The binder covers a surface of a Streptomyces SH3 domain-containing protein made of an exposed strand, the loop leading into it, and a neighbouring helix with the loop that follows.

Target sequence: MPGGITKAAVAAVIAAAAAVASTTSAQATPLPYPVTDQVSTGSHVGVYSQPYDTPANNLGYTPLSKGDYLMIDCWIAGGQVGNAGDVWYRTWQVEYANGSSWATVTDPWWTFAPYVDGALYFHNNIVPPC

The starting minibinder, 89 residues long: MLLKILKMRARIEPLKDGDGRLILMAIIDLEDEDGEPRMRLIYPVETEEQRQELLDTLERGGFPPDLIERVREAFEEYKRTGKPVVVEN

Backbone model:
């Protein structure tokens, strides 16, 4: 079926970000509101199973690019990434500009905040610590 | 590096969650100085504690106090009228 995820993902962003973009689950665990759906300003942001950037933790999703969205609820100090720091966003959903999206309801994902947005929402205190 | 908050649009309205229950939400869209979307806050606001959590978040984020007060007034308007409320700067 062409395009089913893309259209549902747009509606799901408004409808609660409850991972409804997958459209395959009526039993989706509600997101841990409050959450923030934010735009990536980075060009190659990996999605990880732990807040460390080792290859074993990379989940293999298409890296986020500028203009993609991610749904986060908090930050933590995790693994240091070069000279860019150690701040990671706990991430529950990614939504690509092409309309596809993926969400998790059990184990959170992690994105490195400096690569996402220069850690802007950590620095401005809008996103709370976990 | 503080957020340059230039444009905010807040809506207070019930939305369905993933299990079909209506939850009163505040949905706050933020744009940068070029009009590009940057983030959307999605906060449940059914209880006083939840409403206060949102207001505290806006205060921590450096939002103008008069704008925060308008959001607080919007909660009261919704309680009085039962109709969706919109706040913009």
């Amino acid at each position: 079926m062409p395009g089913g995820i893309t259209k549902a993902a747009v509606a799901a962003v408004i409808a609660a970000a409850a991972a409804v973009a997958s459209t395959t689950s009526a039993q989706a665990t509600p997101l841990p509101y409050p959450v923030t759906d934010q735009v990536s300003t980075g060009s190659h942001v990996g999605v990880y199973s732990q807040p460390y950037d080792t290859p074993a933790n990379n989940l293999g999703y298409t890296p986020l690019s500028k203009g993609d969205y991610l749904m986060i609820d908090c930050w933590i100090a995790g693994g240091q990434v070069g000279n860019a720091g150690d701040v990671w966003y706990r991430t529950w959903q990614v939504e690509y500009a092409n309309g596809s999206s993926w969400a998790t309801v059990t184990d959170p994902w992690w994105t490195f905040a400096p690569y996402v947005d220069g850690a802007l929402y950590f620095h401005n205190n809008i996103v709370p610590p976990c | 590096m503080l957020l340059k908050i230039l444009k905010m649009r807040a809506r207070i309205e019930p939305l369905k969650d993933g299990d079909g229950r209506l939850i009163l939400m505040a949905i706050i869209d933020l744009e940068d100085e070029d009009g590009e979307p940057r983030m959307r806050l999605i906060y449940p606001v059914e209880t006083e504690e939840q409403r206060q959590e949102l207001l505290d978040t806006l205060e921590r984020g450096g939002f103008p106090p008069d704008l925060i007060e308008r959001v607080r007034e919007a909660f009261e308007e919704y309680k009085r009228t039962g109709k969706p409320v919109v706040v913009e700067n």

The binder's third strand pairs with the target strand, making backbone hydrogen bonds to target V35, D37 and V39. Target Y33 and P34 form one flanking patch, and target L120, Y121 and N124 to I126 form another. Every structure here is modelled, and every effect on binding is a computed judgement of that interface, not a measurement. Swaps are always in the binder, and each design is built on and compared with the incumbent, the best design so far.

## Design 1: positions 42 and 43

Together, I42->L and Y43->L are expected to hurt binding badly. In the incumbent's third strand, I42 lies against target Y33 and V35 and shares a backbone hydrogen bond with the latter, while Y43 rests on target P34. The variant cannot be placed reliably on the target. Leucine favors strands less than isoleucine and lacks tyrosine's flat ring, so either swap could be responsible.

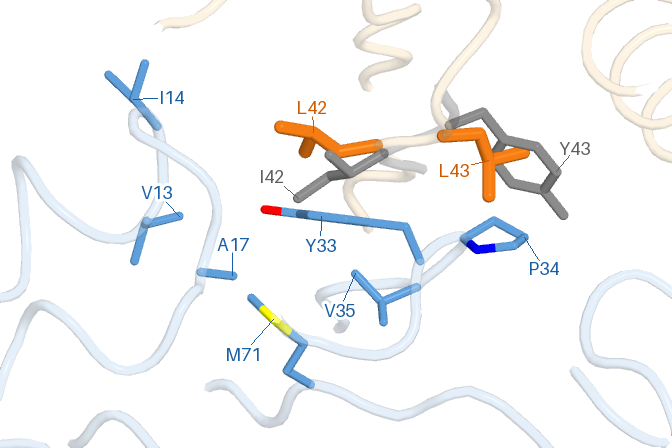
I42->L and Y43->L overlaid on the incumbent's pose near target Y33, P34 and V35, with old side chains gray, new ones orange and target residues blue. The close-ups each come from a single predicted structure, whose polar contacts are dashed; the text follows the consensus of the predictions, so the two can differ.

## Design 2: position 57

T57->F, in the first helix, is expected to hurt greatly. Threonine sits against target I126, whereas phenylalanine leaves the binding mode uncertain. The ring may be too large for this space.

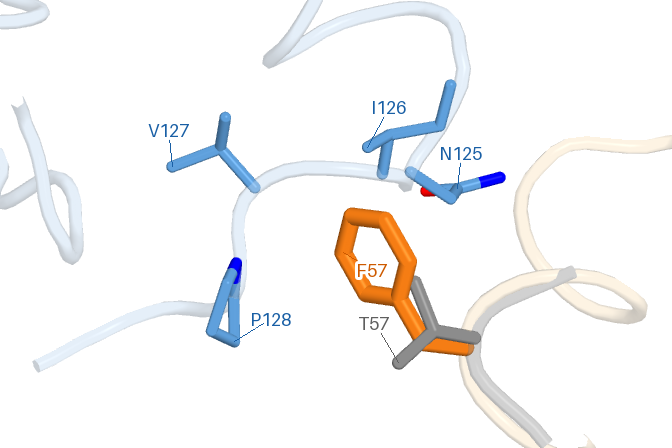
T57->F overlaid on the incumbent's pose, beside target N125, I126 and P128.

## Design 3: position 41

With L41->H, the prediction is that binding is severely hurt. This third-strand leucine only grazes target V35, T36 and I126, yet the histidine variant gives no dependable complex. A polar ring plausibly fits poorly in these largely nonpolar surroundings.

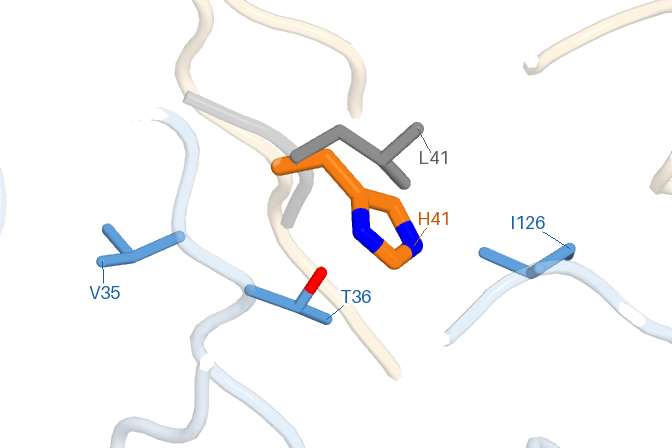
L41->H overlaid on the incumbent's pose, near target V35, T36 and I126.

## Design 4: position 61

G61->R is expected to hurt a great deal. The first-helix glycine lies just within reach of target N124 and I126, and with arginine no trustworthy arrangement emerges. The helix probably approaches too closely to admit a long side chain.

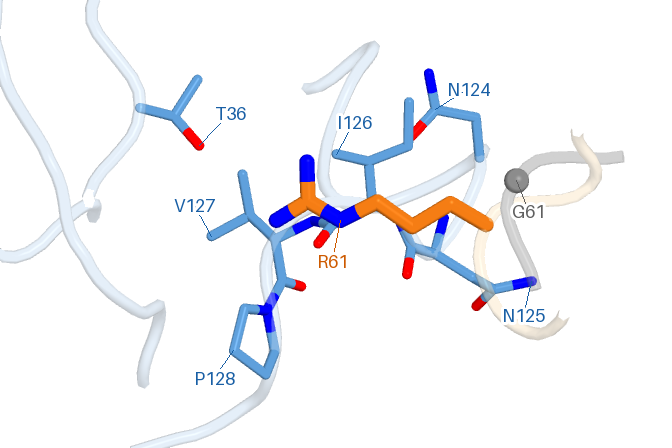
G61->R overlaid on the incumbent's pose, by target N124, N125 and I126.

## Design 5: positions 44 and 60

Pairing P44->M with R60->Y is expected to hurt heavily. P44, on the third strand, nestles against target Y33 and P34, and R60, on the first helix, hydrogen-bonds to the backbone of target N125. The variant's placement is unresolved. Losing proline's compact ring or arginine's long polar reach could each matter.

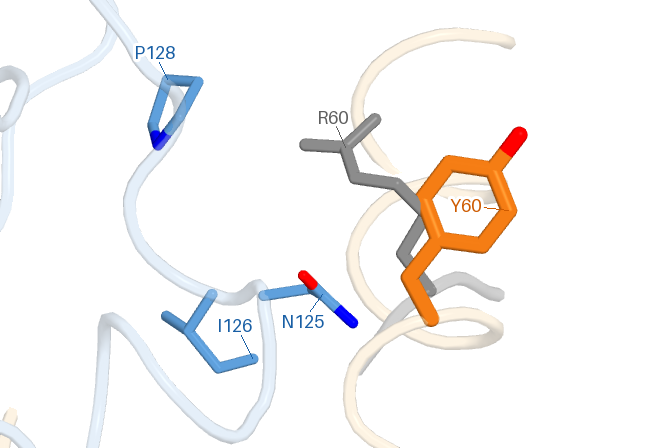
R60->Y with target N125, I126 and P128.

## Design 6: positions 15 and 53

L15->E with E53->D is expected to make little difference, so the incumbent stays. Neither residue at first-strand position 15 holds a lasting contact, and either acid at first-helix position 53 merely brushes target P34.

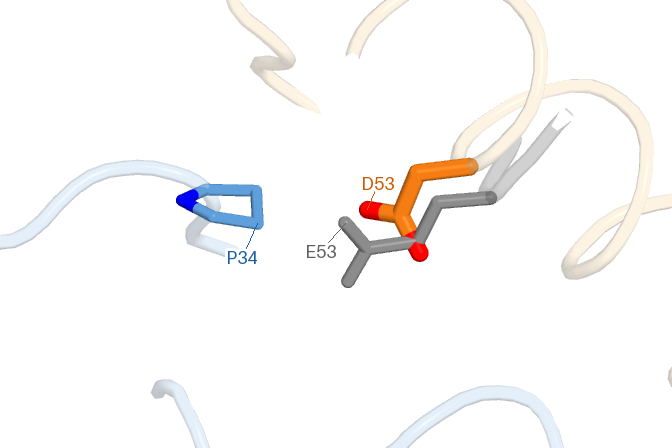
E53->D beside target P34.

## Design 7: positions 1 and 53

M1->V and E53->M are predicted to be roughly neutral and are not kept. The binder shifts, its terminal residue gives up contact with target L120, and M53 settles onto target P34, which glutamate only skimmed. The loss and gain may cancel, or both may be minor.

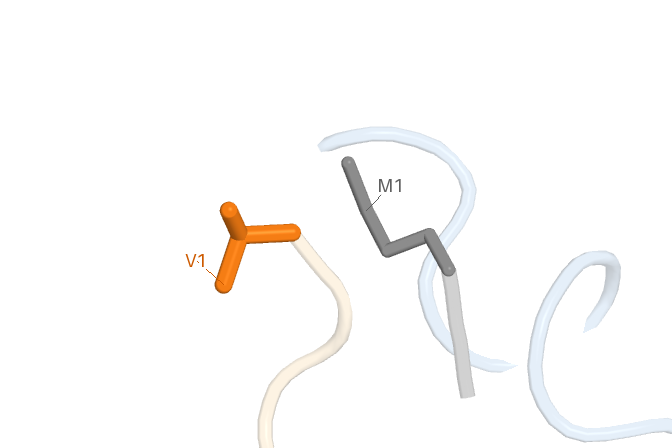
M1->V, with the old binder overlaid on the new pose and no target residue near enough to draw.

## Design 8: position 15

L15->F is expected to help, and this design becomes the incumbent. Leucine has no persistent contact, while phenylalanine lightly meets target Y33. Elsewhere, binder L3 leaves target N124. An aromatic pairing may contribute, but so faint a contact does not fully explain the gain.

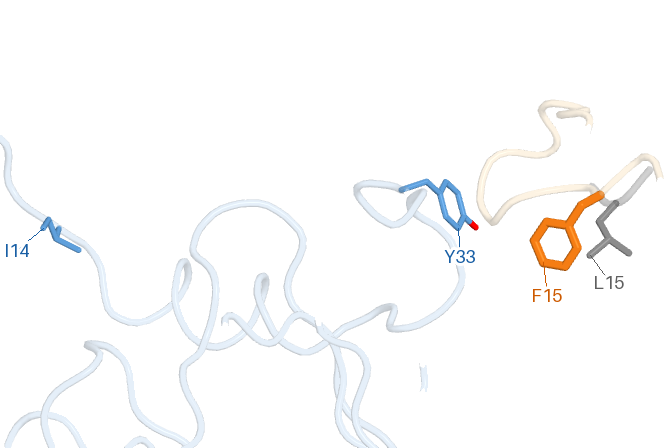
L15->F with target I14 and Y33.

## Design 9: positions 39 and 43

Adding M39->Y and Y43->W, both on the third strand, is expected to help, and both join F15 in the incumbent. Y39 retains methionine's contacts with target T36, Q38 and Y121, drops target I126, and adds a hydrogen bond to target D117. W43 covers target P34 as tyrosine did. The binder moves, bringing its F63 against target I126. The new hydrogen bond and the broader ring over proline are both plausible benefits, and this design cannot separate them.

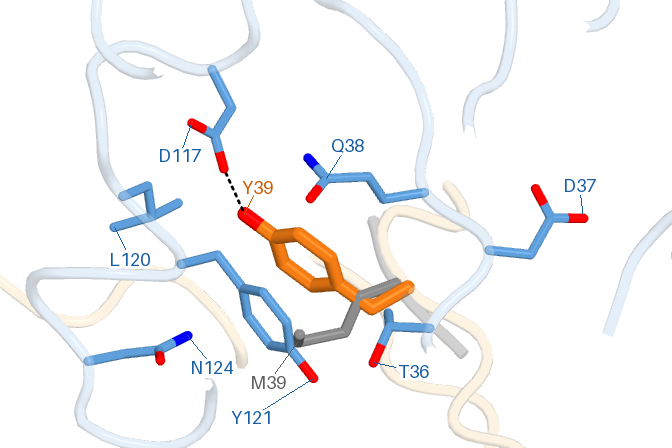
M39->Y among target T36, Q38, D117 and Y121, with the old binder overlaid on the new pose.

## Design 10: positions 29 and 31

The second-strand swaps D29->N and E31->F are expected to help and are carried forward. Neither position contacts the target consistently, before or after. The binder repositions, its R40 gains a salt bridge with target D37, and its F63 leaves target I126. Removing two negative charges may ease the approach to the target's aspartates, but any such effect is indirect.

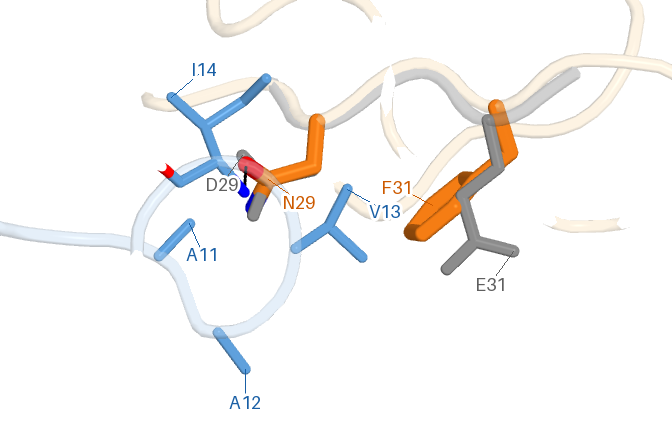
D29->N and E31->F near target A11 to I14, with the old binder overlaid on the new pose.

## Design 11: positions 30 and 61

L30->K combined with G61->T is expected to hurt sharply. In the incumbent, second-strand L30 grazes target Y121 and I126, and G61 skims target N124 to I126. The variant finds no convincing fit. A charge beside hydrophobic residues could be costly, as could added bulk at 61, in line with the arginine result.

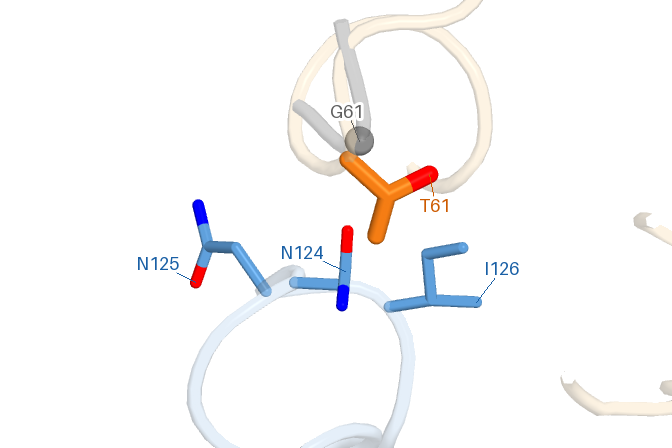
G61->T overlaid on the incumbent's pose, by target N124, N125 and I126.

## Design 12: position 30

On its own, L30->V is expected to hurt badly. The shorter valine loses the light contacts with target Y121 and I126. As the binder shifts, its L41 meets target T36, but its Y39 loses hydrogen bonds to target D117 and the target Y121 backbone, both present in the incumbent. Leucine's length and nonpolar character may support the geometry that Y39 needs.

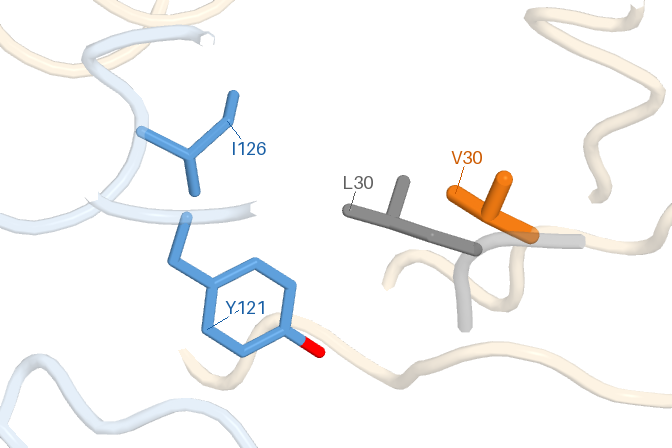
L30->V with target Y121 and I126.

## Design 13: positions 18 and 39

G18->E and Y39->L are predicted to hurt by a wide margin. Loop residue G18 only brushes target S25, whereas E18 lies against target P30 and L31 and hydrogen-bonds to target Y33 and the target L31 backbone. L39 still meets target T36, Q38 and Y121 but makes neither of tyrosine's hydrogen bonds.

In the altered pose, binder L2 replaces L3 on target L120 and binder L41 reaches target T36, while binder D17 leaves target Y33 and binder R40 loses its salt bridge. The new loop contacts apparently cannot offset these losses, though either swap may cause the rearrangement.

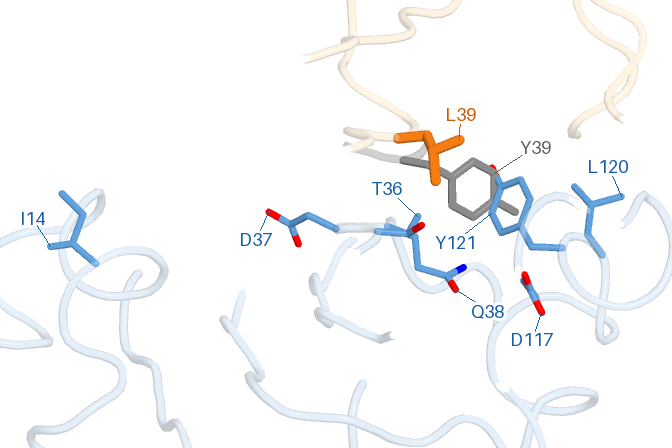
Y39->L among target T36, Q38, D117 and Y121.

## Design 14: position 37

P37->N is expected to leave binding about unchanged and is not adopted. The pose moves, but neither side chain at this loop position engages the target steadily.

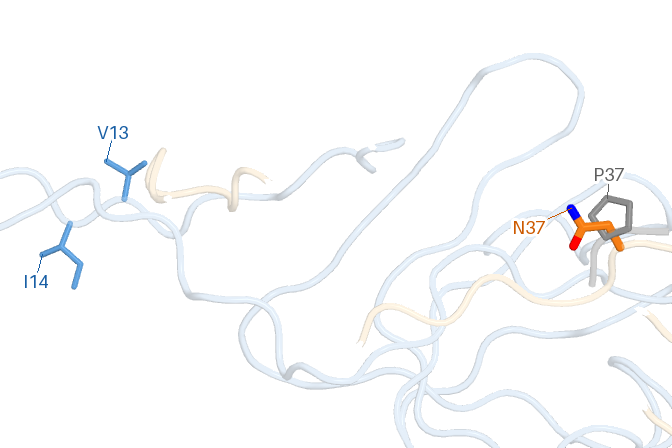
P37->N near target V13 and I14.

## Design 15: positions 17 and 39

Making D17->N alongside Y39->K is expected to hurt greatly. First-strand D17 rests on target Y33, while N17 only grazes target P30. K39 keeps contact with target T36 and Q38, hydrogen-bonds to the latter and forms a salt bridge with target D117, but loses target Y121. The binder shifts: its L3 leaves target L120, its L41 meets target I126, and its R38 backbone bonds to target Q38. Charge pairing may be a poor substitute for tyrosine's ring and hydroxyl, although the swap at 17 could share the blame.

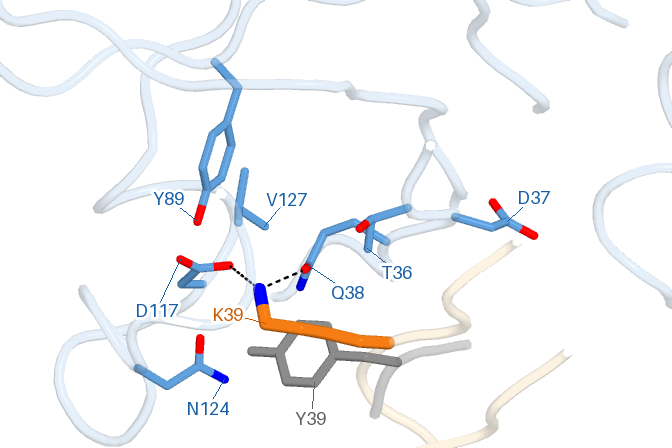
Y39->K with target T36, Q38 and D117.

## Design 16: positions 21 and 31

R21->N plus F31->L is expected to hurt, and the incumbent stands. Both second-strand positions lack stable target contacts in either design. The pose changes and binder F15 closes onto target Y33, so the contacts do not explain the decline.

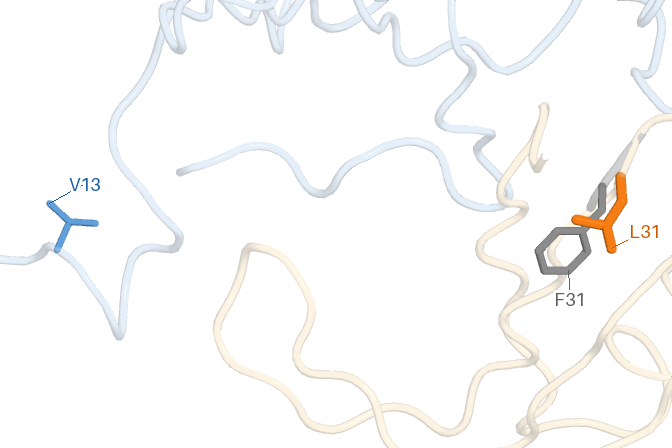
F31->L near target V13.

## Design 17: positions 38 and 61

R38->V with G61->W is expected to hurt severely. Third-strand R38 makes glancing contacts with target residues including D37 and D117, and G61 lies close to target N124 to I126. No reliable complex results. Crowding at 61 would fit every replacement tried there, but losing arginine's charge near two aspartates may also count.

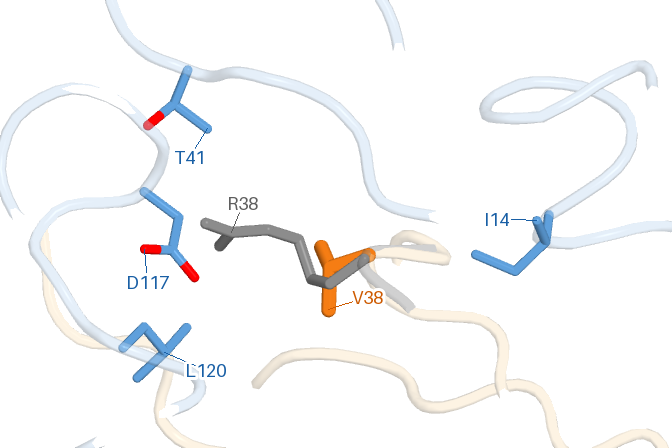
R38->V overlaid on the incumbent's pose, near target T41, D117 and L120.

## What the target wants

The best design overall is design 10, which carries L15->F, D29->N, E31->F, M39->Y and Y43->W. It is predicted to bind far better than the start, with a confidently modelled interface.

Its sequence: MLLKILKMRARIEPFKDGDGRLILMAIINLFDEDGEPRYRLIWPVETEEQRQELLDTLERGGFPPDLIERVREAFEEYKRTGKPVVVEN

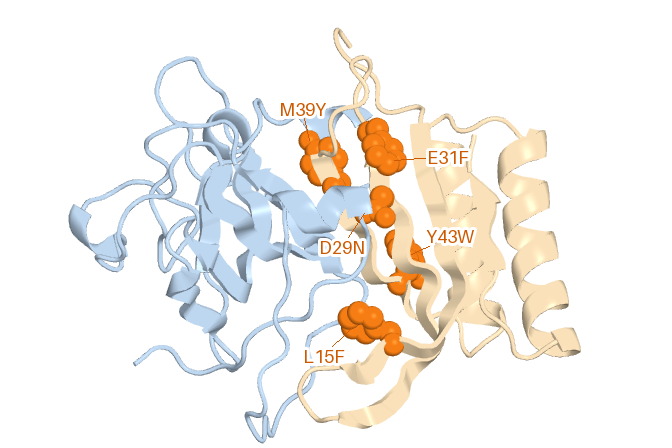
The final complex, with the target pale blue, the binder pale orange and side chains that differ from the start as orange spheres.

The predictions favor a binder strand that pairs with target V35 and D37 through I42 and R40, with the arginine also forming a salt bridge. At binder position 39 they favor tyrosine, which combines packing against target T36, Q38 and Y121 with hydrogen bonds to target D117 and the Y121 backbone, though it is never tested alone.

Around target Y33 and P34, the favored binder offers mostly nonpolar and ring-shaped side chains: M25, I42, W43 and P44, with D17 alongside and phenylalanine at 15. On the other flank, binder L3 and I5 cover target L120, binder L41 meets target Y121, and the binder's small T57 fits against target I126. The uncharged binder pair N29 and F31 is also favored, despite having no steady contact.

The predictions argue against bulk at binder position 57, replacing G61, histidine at 41, and a shorter or charged residue at 30. Even positions that scarcely reach this target can be intolerant of change.